An antibody Fv against the Kunitz inhibitor PPTI

The starting design was an antibody Fv seated against a short helix and neighbouring loops of PPTI, a Kunitz-type serine protease inhibitor from Pseudocerastes persicus. All structures and binding changes described here were computed, not measured.

Target: EDRPKFCYLPDDPGVCKAHIPRFYYNPASNKCKEFIYGGCGGNANNFETRAECRHTCVASRKGGPRRP

Starting design: VH: EVQLVQSGAEVKKPGSSVKVSCKASGGTFREDAFSWVRQAPGQGLEWMGGILPIYDLTNYAQKFQGRVTITADESTSTAYMELSSLRSEDTAVYYCARGPYSEVFLSGSWGQGTLVTVSS VL: NFMLTQPHSVSESPGKTVTISCTRSSGSIGGNNVYWYQQRPGSAPTTVIYRNTNRPSGVPDRFSGSIDSSSNSASLTISGLKTEDEADYYCQSFDDIEFTIVFGGGTKLTVL

Here is the predicted structure of the unmutated complex.
């Protein structure tokens, strides 16, 4: 069971200039890391919580939501 | 300076295969994303697929799934696209395009194009 | 998966302003970055706008990009139109869910 391909996309703040803490999956470390999202644009490798990021990109298969 | 140099024009029979090469110079090959885009005479740009060499991660447009294979050779800084079971509708100019991984597909870096003509 | 729709052709006189639209069929236009390419006959495409609104070095500031959420579209605007701007123009976005690149159908710009 494969990790979604969008998990391999870079952390992309997008084109807006807000300062919104988010998480992305880093394939090199197999970990979810923080980044600052600008509020619009970007890509699907962008999660509101670390737990959501881990469930989507670190776990081999999607289950129910995990507590942060 | 980033340059992409593609292999020369080819004339192919229906049912055969073609493999086009794209040699990259400049930049960091394994940290870039490569795409293959074709353009039939008088038509628009059509994405065929791409590769992230650092992860050996490929994806193909549905239309070409099963007929196209995209690979990368880090030792020669060369990306390849192979299209099998050629038909006359595959006559087109085939471009490789390169962008930094962070942009996925930001490019002033396109190859010169390779004309592939499929005729009986 | 989504499509990007462009007008087939547009034309305008030198010195005037032209706008080329790029309408996204599903999902938000602002959800993924939009790129614009210029292609002259016999040549490979070149980037004129990246990430919705940015110009690469060497692209004149009379080229601008914009996003309109209400019409779910992106636009390329070329002011002070010159005969050398006569080319085909393609918008492009990335479907990050399907992991695919999506091109618009292209617009032929004629400068009369």
């Amino acid at each position: 069971e494969d990790r979604p391909k969008f998990c391999y996309l870079p952390d992309d703040p997008g084109v807006c200039k807000a300062h919104i803490p988010r998480f992305y999956y880093n394939p090199a470390s197999n970990k979810c890391k923080e980044f600052i999202y600008g509020g619009c644009g970007g890509n699907a490798n962008n999660f509101e919580t670390r737990a959501e990021c881990r469930h989507t990109c670190v776990a081999s298969r999607k289950g129910g939501p995990r507590r942060p | 300076e980033v340059q992409l140099v593609q292999s020369g024009a080819e004339v192919k029979k229906p049912g055969s295969s073609v493999k086009v090469s794209c040699k990259a110079s400049g930049g960091t090959f394994r940290e870039d994303a490569f795409s293959w885009v074709r353009q039939a005479p008088g038509q628009g740009l059509e994405w065929m697929g791409g590769i992230l060499p650092i992860y050996d991660l490929t994806n193909y447009a549905q239309k070409f799934q099963g007929r196209v294979t995209i690979t990368a050779d880090e030792s020669t800084s060369t990306a390849y696209m192979e299209l099998s079971s050629l038909r006359s509708e595959d006559t087109a100019v085939y471009y490789c395009a390169r962008g930094p991984y962070s942009e996925v597909f930001l490019s002033g870096s396109w190859g010169q194009g390779t004309l592939v003509t499929v005729s009986s | 998966n989504f499509m990007l729709t462009q007008p087939h052709s547009v034309s305008e006189s030198p010195g005037k302003t032209v706008t080329i639209s790029c309408t996204r069929s599903s999902g938000s236009i602002g959800g993924n970055n939009v790129y614009w390419y210029q292609q002259r006959p016999g040549s490979a495409p070149t980037t004129v706008i990246y990430r919705n609104t940015n110009r690469p070095s060497g692209v004149p500031d009379r080229f601008s990009g914009s996003i309109d959420s209400s019409s779910n579209s992106a636009s390329l605007t070329i002011s002070g139109l010159k005969t050398e701007d006569e080319a085909d123009y393609y918008c492009q976005s990335f479907d990050d869910i399907e992991f695919t690149i999506v091109f618009g159908g292209g617009t032929k710009l004629t400068v009369l």

Binder residues carry H: or L: for the heavy or light chain, numbered sequentially along each chain; target residues have no prefix.

In CDR-H2, H:Y55 lay against Y8 and P27, H:L57 touched K5 and Y8, and H:N59 and the H:T58 backbone hydrogen-bonded to K5. In CDR-H3, H:Y101 bonded to the Y8 backbone and met P10, while H:V104 covered L9 and P10. CDR-L1 linked the backbones of L:G30 and G41, and bonded L:N33 to D12. In CDR-L3, L:F94, L:I97 and L:F99 together covered K5, F6 and L9, and L:D96 rested on N43 and A44, bonding to the A44 backbone. This design was the first reference, the best so far, on which edits were made and judged.

In step 1, the predicted effect of L:I101->V on binding was neutral. Neither side chain at this CDR-L3 position kept steady contact with the target, so the missing methyl group apparently mattered little. The edit was not kept.

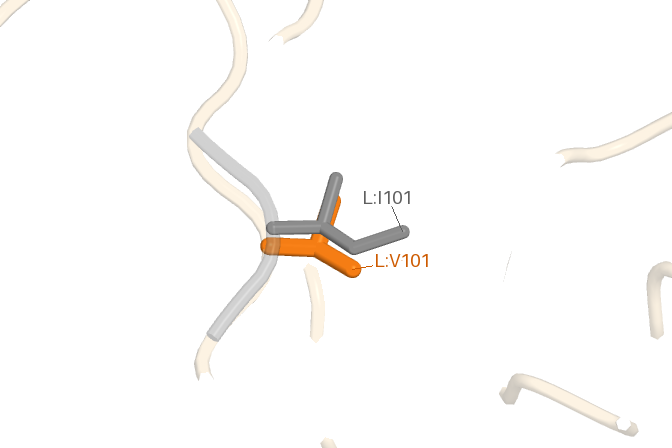
L:I101->V, with no target residue near enough to draw; close-ups show old side chains in gray, new ones in orange and target residues in blue. Dashes in these pictures mark polar contacts in a single prediction; the discussion ignores those that don't recur across predictions.

With H:Y55->W/H:S102->K/L:F99->W in step 2, the complex was expected to form far less readily. No reliable pose emerged. Two tryptophans replaced rings already fitted against the target helix, and lysine replaced a serine grazing P10, so crowding is possible, but no single edit could be blamed.

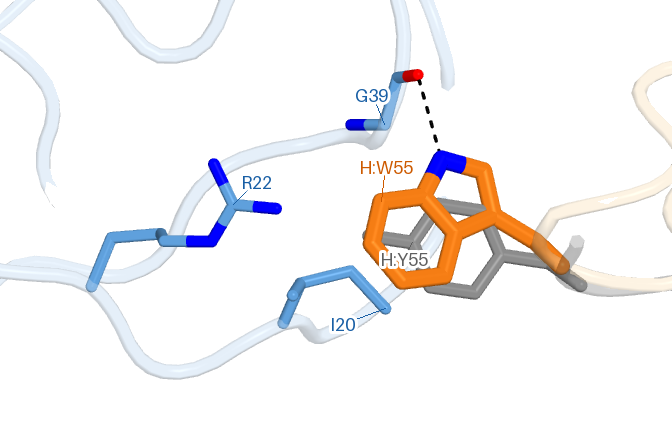
H:Y55->W with I20, R22 and G39, the old binder laid onto the new pose.

Taken alone, H:Y55->V in step 3 was modelled to bind about as tightly as the reference. Valine kept Y8 but lost P27, and CDR-H2 loosened around K5. L:N33 and L:R51 gained bonds to the G42 and G14 backbones, perhaps in compensation. The reference stood.

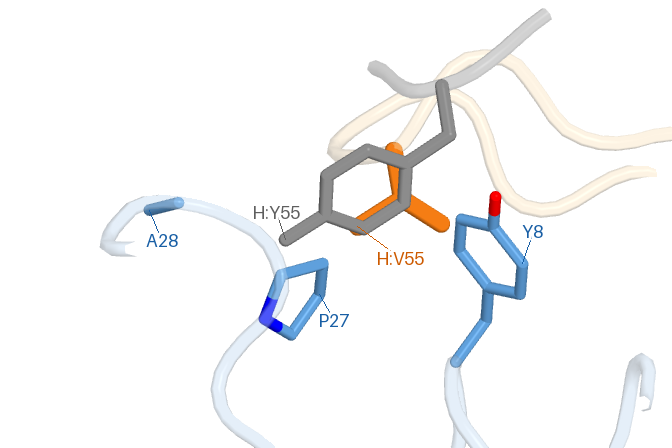
H:Y55->V beside Y8, P27 and A28.

Predicted binding for H:V104->N/H:S107->L/L:G30->I, step 4, was better than that of the reference. Asparagine gave up valine's contact with L9, kept P10 and hydrogen-bonded to D12 and N43. An amide both donates and accepts hydrogen bonds, which plausibly suits this polar rim of a hydrophobic patch. L:I30 kept the G41 bond and reached C40, while H:L107 made no steady contact. The three shared the credit and were carried forward.

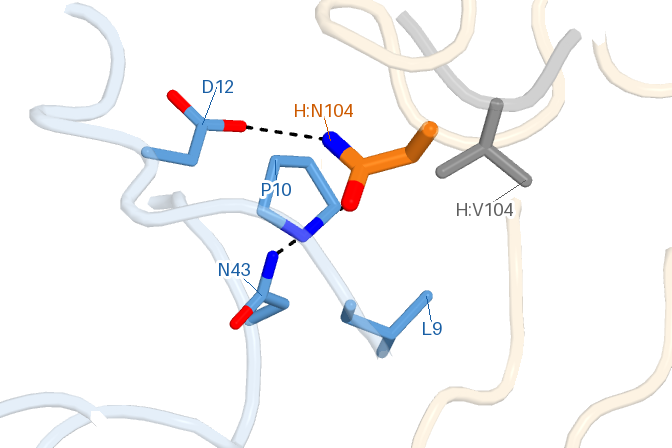
H:V104->N among L9, P10, D12 and N43.

In step 5, the computed affinity of H:Y55->R/L:I97->A/L:F99->Y sank far below the new reference. The binder could not be placed with confidence. All three original residues had lain against the helix, and making them charged, smaller or more polar may have spoiled that largely hydrophobic fit.

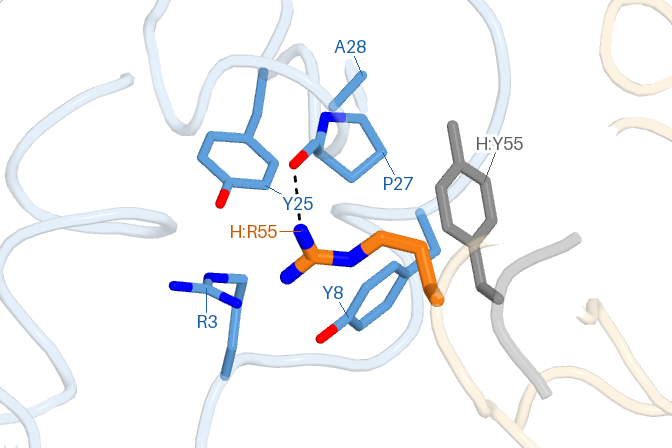
H:Y55->R with R3, Y8, Y25, P27 and A28.

Carrying L:D96->V in step 6, the binder was impaired in predicted binding. Valine still touched N43 but lost A44 and its hydrogen bond, and the CDR-L1 bonds to G41 and D12 also went. New backbone bonds to R67 apparently could not make up for these losses.

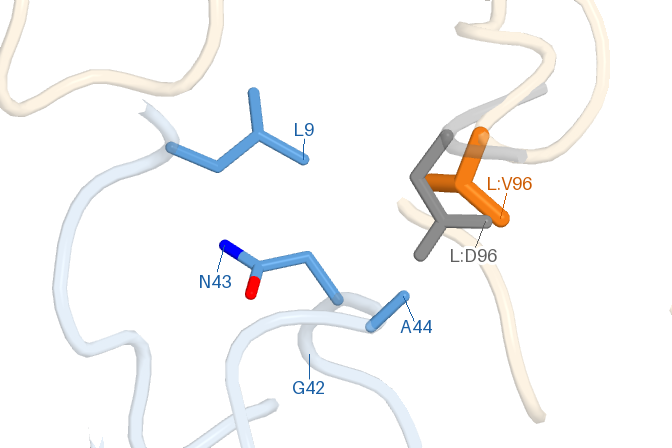
L:D96->V beside L9, G42, N43 and A44.

The modelled effect of H:Y101->L/L:G31->S/L:I101->V in step 7 was positive. Leucine kept only P10, giving up tyrosine's packing and hydrogen bonds at Y8 and L9. L:S31 merely brushed G41 and G42, as glycine had, and L:V101, neutral earlier, stayed out of contact. The contacts did not explain the gain. This variant became the reference.

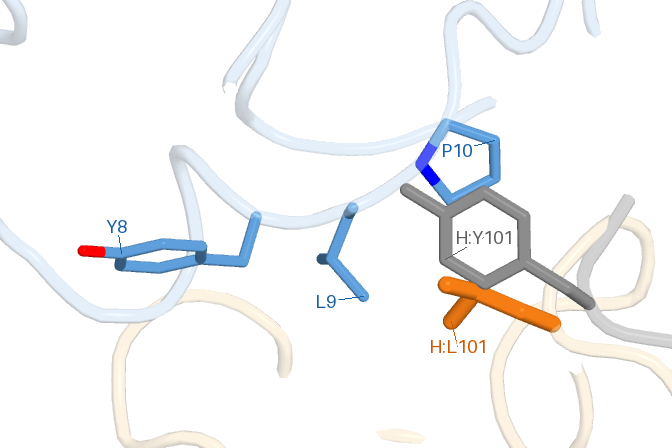
H:Y101->L beside Y8, L9 and P10.

After L:N54->K in step 8, the complex was predicted to form about as readily. This CDR-L2 position had no lasting target contact either way, so the added charge presumably found no partner. The edit was dropped.

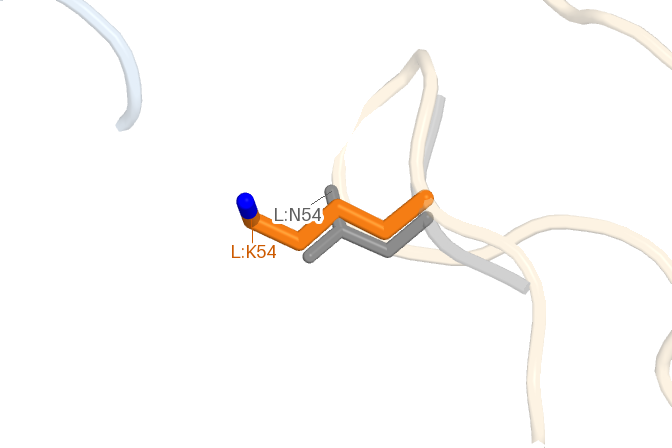
L:N54->K, with no target residue near enough to draw.

On its own, L:D96->L in step 9 was expected to bind far less tightly than the reference. Like valine, leucine retained N43 and lost A44; nearby, L:F94 left L9 and L:I97 left F6. Leucine branches like aspartate, which suggests that the site needed polar atoms as well as shape.

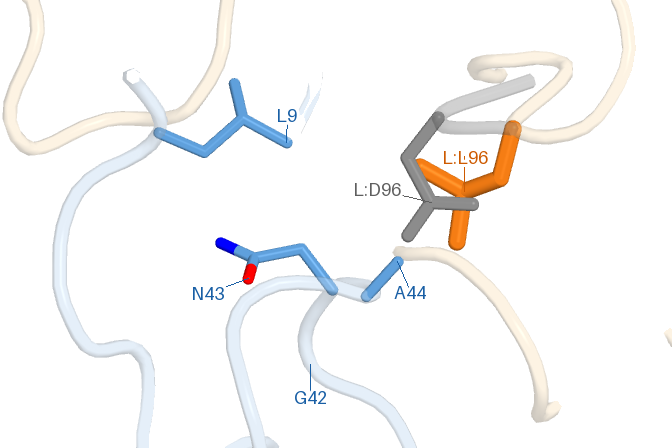
L:D96->L beside L9, G42, N43 and A44.

Computed binding for H:N59->D/H:L101->M/L:N33->T, step 10, was worse than that of the reference. Aspartate turned the hydrogen bond with K5 into a salt bridge, but methionine only skimmed Y8 and P10, and threonine lost the faint contacts of L:N33. Exposed salt bridges often yield little, and this one may not have offset the looser packing.

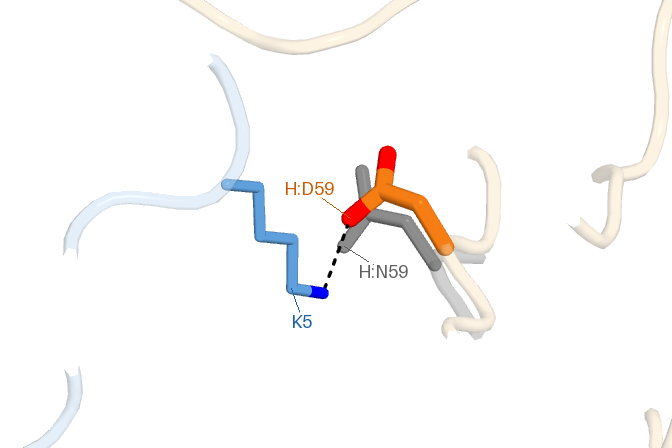
H:N59->D beside K5.

In step 11, the predicted affinity of H:L101->E/H:N104->F/L:I30->G fell below the reference. Glutamate scarcely reached the nonpolar ring of P10, and phenylalanine covered L9 and P10 without the bonds to D12 and N43. Either could have contributed. Glycine preserved the G41 bond, which needs only backbone atoms.

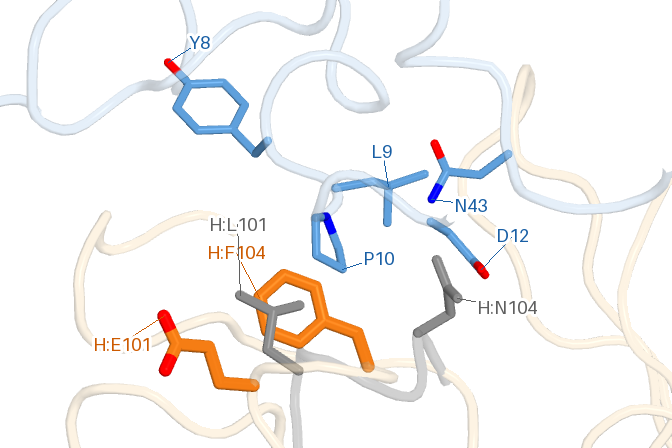
H:N104->F and H:L101->E with Y8, L9, P10, D12 and N43.

Carrying L:F94->N in step 12, the binder was improved in modelled binding. The ring's contact with L9 vanished, and asparagine made no steady contact of its own. However, L:N33 gained hydrogen bonds to D12 and the G42 backbone, and L:N52 met V15. Removing bulk may have let the light chain settle against these loops. This variant became the reference.

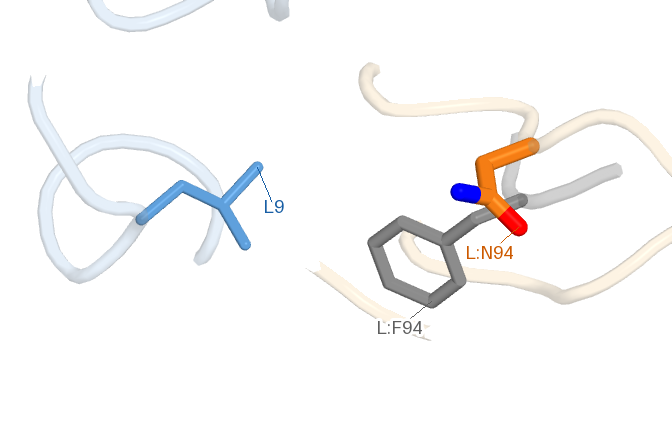
L:F94->N beside L9.

The predicted effect of H:N104->F/L:S31->D/L:N32->H in step 13 was strongly negative. Phenylalanine touched only L9, forfeiting P10 and the bonds to D12 and N43. The edited CDR-L1 residues remained marginal to G41 and G42, but H:L101 lost P10, and the light chain's bonds to the G42 and G14 backbones broke.

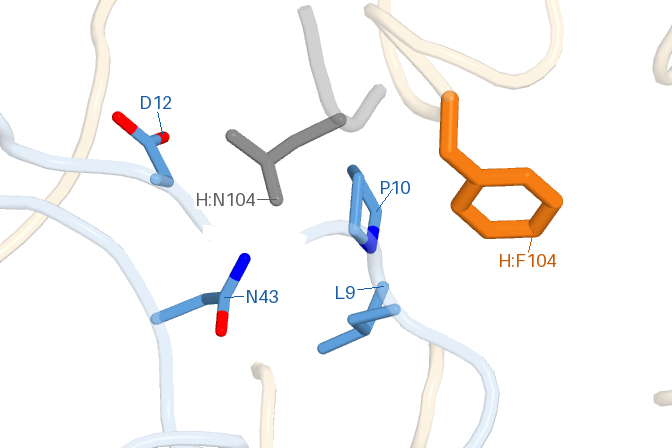
H:N104->F among L9, P10, D12 and N43.

With L:S31->D/L:N32->H/L:D96->H in step 14, the complex was expected to form far less readily. L:H96 kept aspartate's contacts and added a bond to the G42 backbone. Yet H:L101, L:N33 and L:R51 suffered the same losses as in step 13, casting suspicion on the shared CDR-L1 pair, although it was never tested alone.

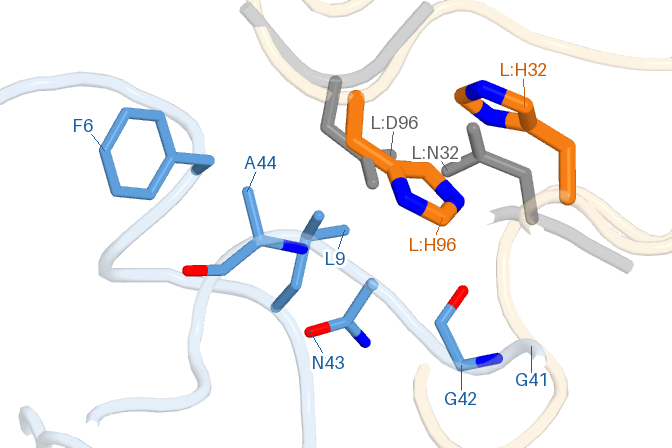
L:D96->H and L:N32->H with F6, L9 and G41 to A44.

The H:L57->E/L:N32->L/L:D96->M variant of step 15 was modelled to bind far less tightly than the reference. Its pose was too uncertain for contacts to be read. A charge had replaced the leucine lying on K5 and Y8, and nonpolar groups had replaced two polar ones facing G41 to A44, plausibly mismatching both surfaces.

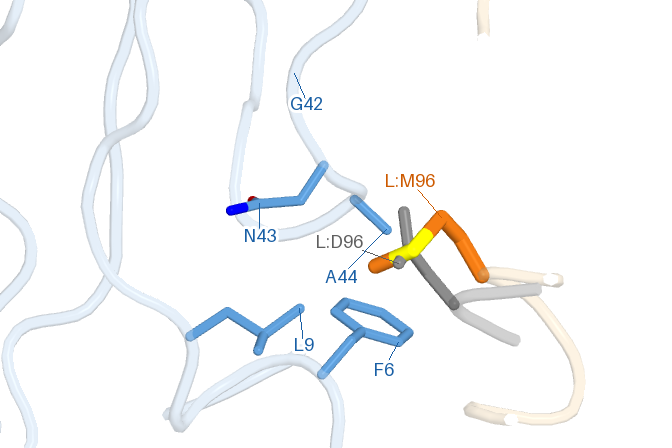
L:D96->M with F6, L9, G42, N43 and A44.

Predicted binding for H:L101->F/L:S31->G/L:V101->I, step 16, was worse than that of the reference. Phenylalanine spread over Y8, L9 and P10, while the two light-chain reversions made faint contact at most. H:N104 lost P10 and its bond to N43, so the larger ring may have gained surface at its neighbour's expense.

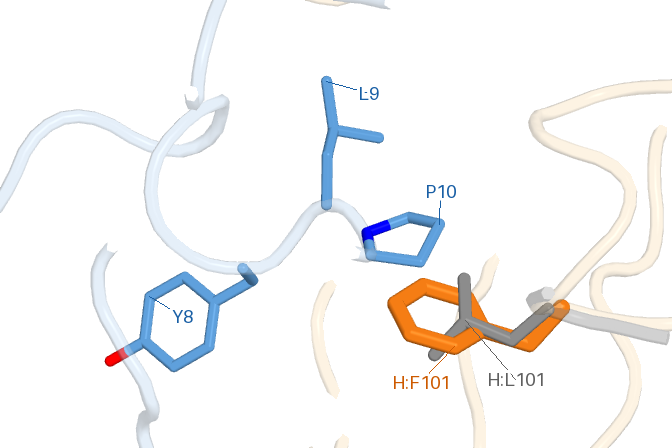
H:L101->F beside Y8, L9 and P10.

In step 17, the computed affinity of H:S102->L/L:N32->T/L:D96->Y dropped below the reference. Leucine settled on P10, which serine had only grazed, but H:N104 lost that contact. Threonine stayed peripheral. Tyrosine preserved aspartate's packing without the A44 hydrogen bond, a possible cost alongside the lost bond from L:R51 to G14.

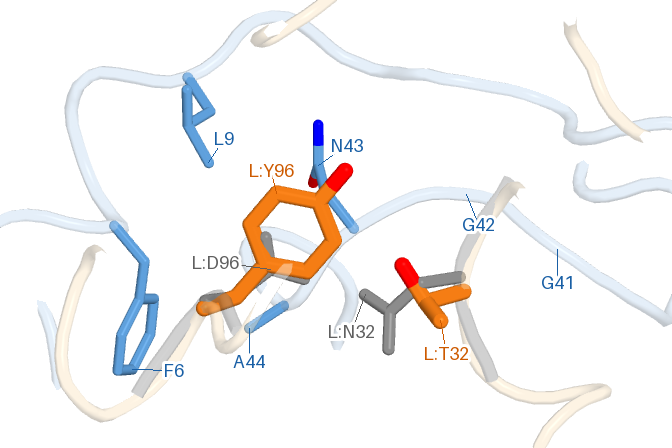
L:D96->Y and L:N32->T with F6, L9 and G41 to A44.

Carrying H:L57->I/H:N104->F/L:D96->N in step 18, the binder was severely impaired in predicted binding. The pose shifted, and CDR-H2 let go of K5, with isoleucine holding only Y8. Phenylalanine again lacked the bonds to D12 and N43, and L:N96 retained only L9. Two edits looked conservative, but their effects could not be separated from the third.

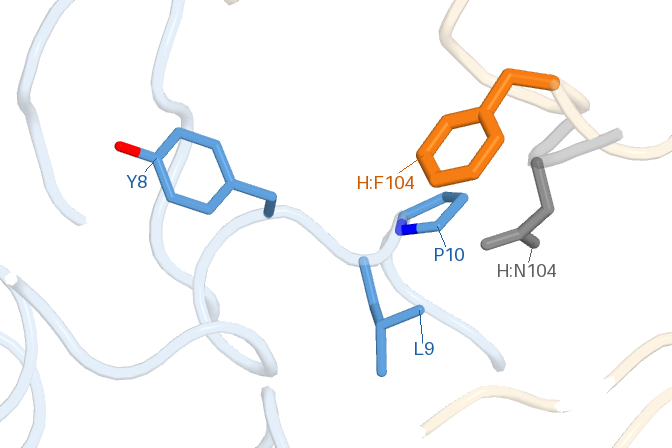
H:N104->F with Y8, L9 and P10, the old binder laid onto the new pose.

The modelled effect of H:R30->V/H:Y55->N/H:N104->F in step 19 was strongly negative. The CDR-H1 position had no steady contact before or after. H:N55 kept Y8 but lost P27, a loss tolerated in step 3. Phenylalanine once more traded hydrogen bonds for contact with L9, and the CDR-L1 bonds to G41 and G42 disappeared, suggesting damage to the polar network.

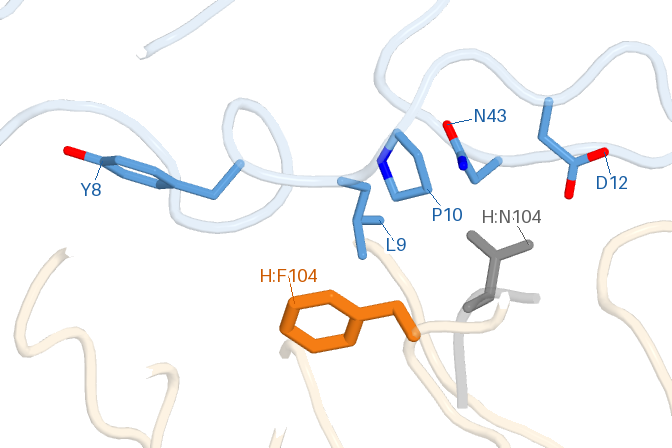
H:N104->F among Y8, L9, P10, D12 and N43.

The best design was that of step 12, combining H:Y101->L/H:V104->N/H:S107->L/L:G30->I/L:G31->S/L:F94->N/L:I101->V. It was predicted to bind far better than the start, through a confidently modelled interface.

Final design: VH: EVQLVQSGAEVKKPGSSVKVSCKASGGTFREDAFSWVRQAPGQGLEWMGGILPIYDLTNYAQKFQGRVTITADESTSTAYMELSSLRSEDTAVYYCARGPLSENFLLGSWGQGTLVTVSS VL: NFMLTQPHSVSESPGKTVTISCTRSSGSIISNNVYWYQQRPGSAPTTVIYRNTNRPSGVPDRFSGSIDSSSNSASLTISGLKTEDEADYYCQSNDDIEFTVVFGGGTKLTVL

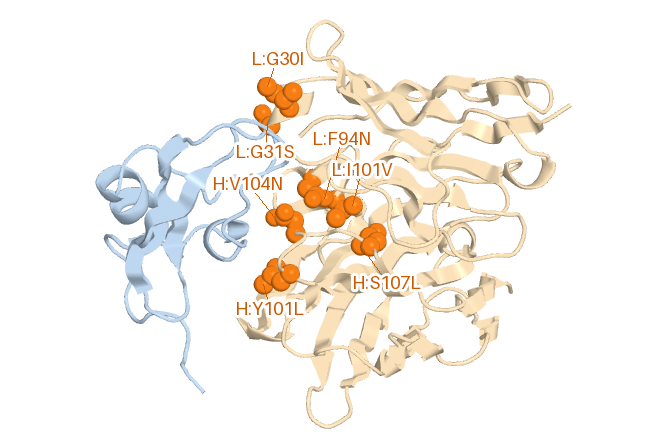
The final complex, with the target pale blue, the binder pale orange and side chains that differ from the start as orange spheres.

The predictions favored hydrophobic cover for the target's helix and the adjoining L9 and P10: H:Y55 and H:L57 on Y8, L:I97 and L:F99 on F6, H:F105 on L9 and H:L101 on P10. Valine was tolerated at H:55. Around this patch they favored hydrogen-bonding partners: H:N59 and the H:T58 backbone for K5, a small amide at H:104 for D12 and N43, and aspartate at L:96 for the A44 backbone. L:N33 and the positively charged L:R51 converged on D12 and, with the L:I30 backbone, bonded to the exposed backbone at G42, G14 and G41.

The firmest lessons came from single edits: the predictions preferred asparagine to phenylalanine at L:94, and disfavored aliphatic replacements for L:D96. Phenylalanine at H:104 and replacements of L:N32, L:F99 or H:L57 appeared only in losing combinations, so they are best avoided, though less certainly. Extra packing was generally not rewarded when the surrounding hydrogen bonds were lost with it.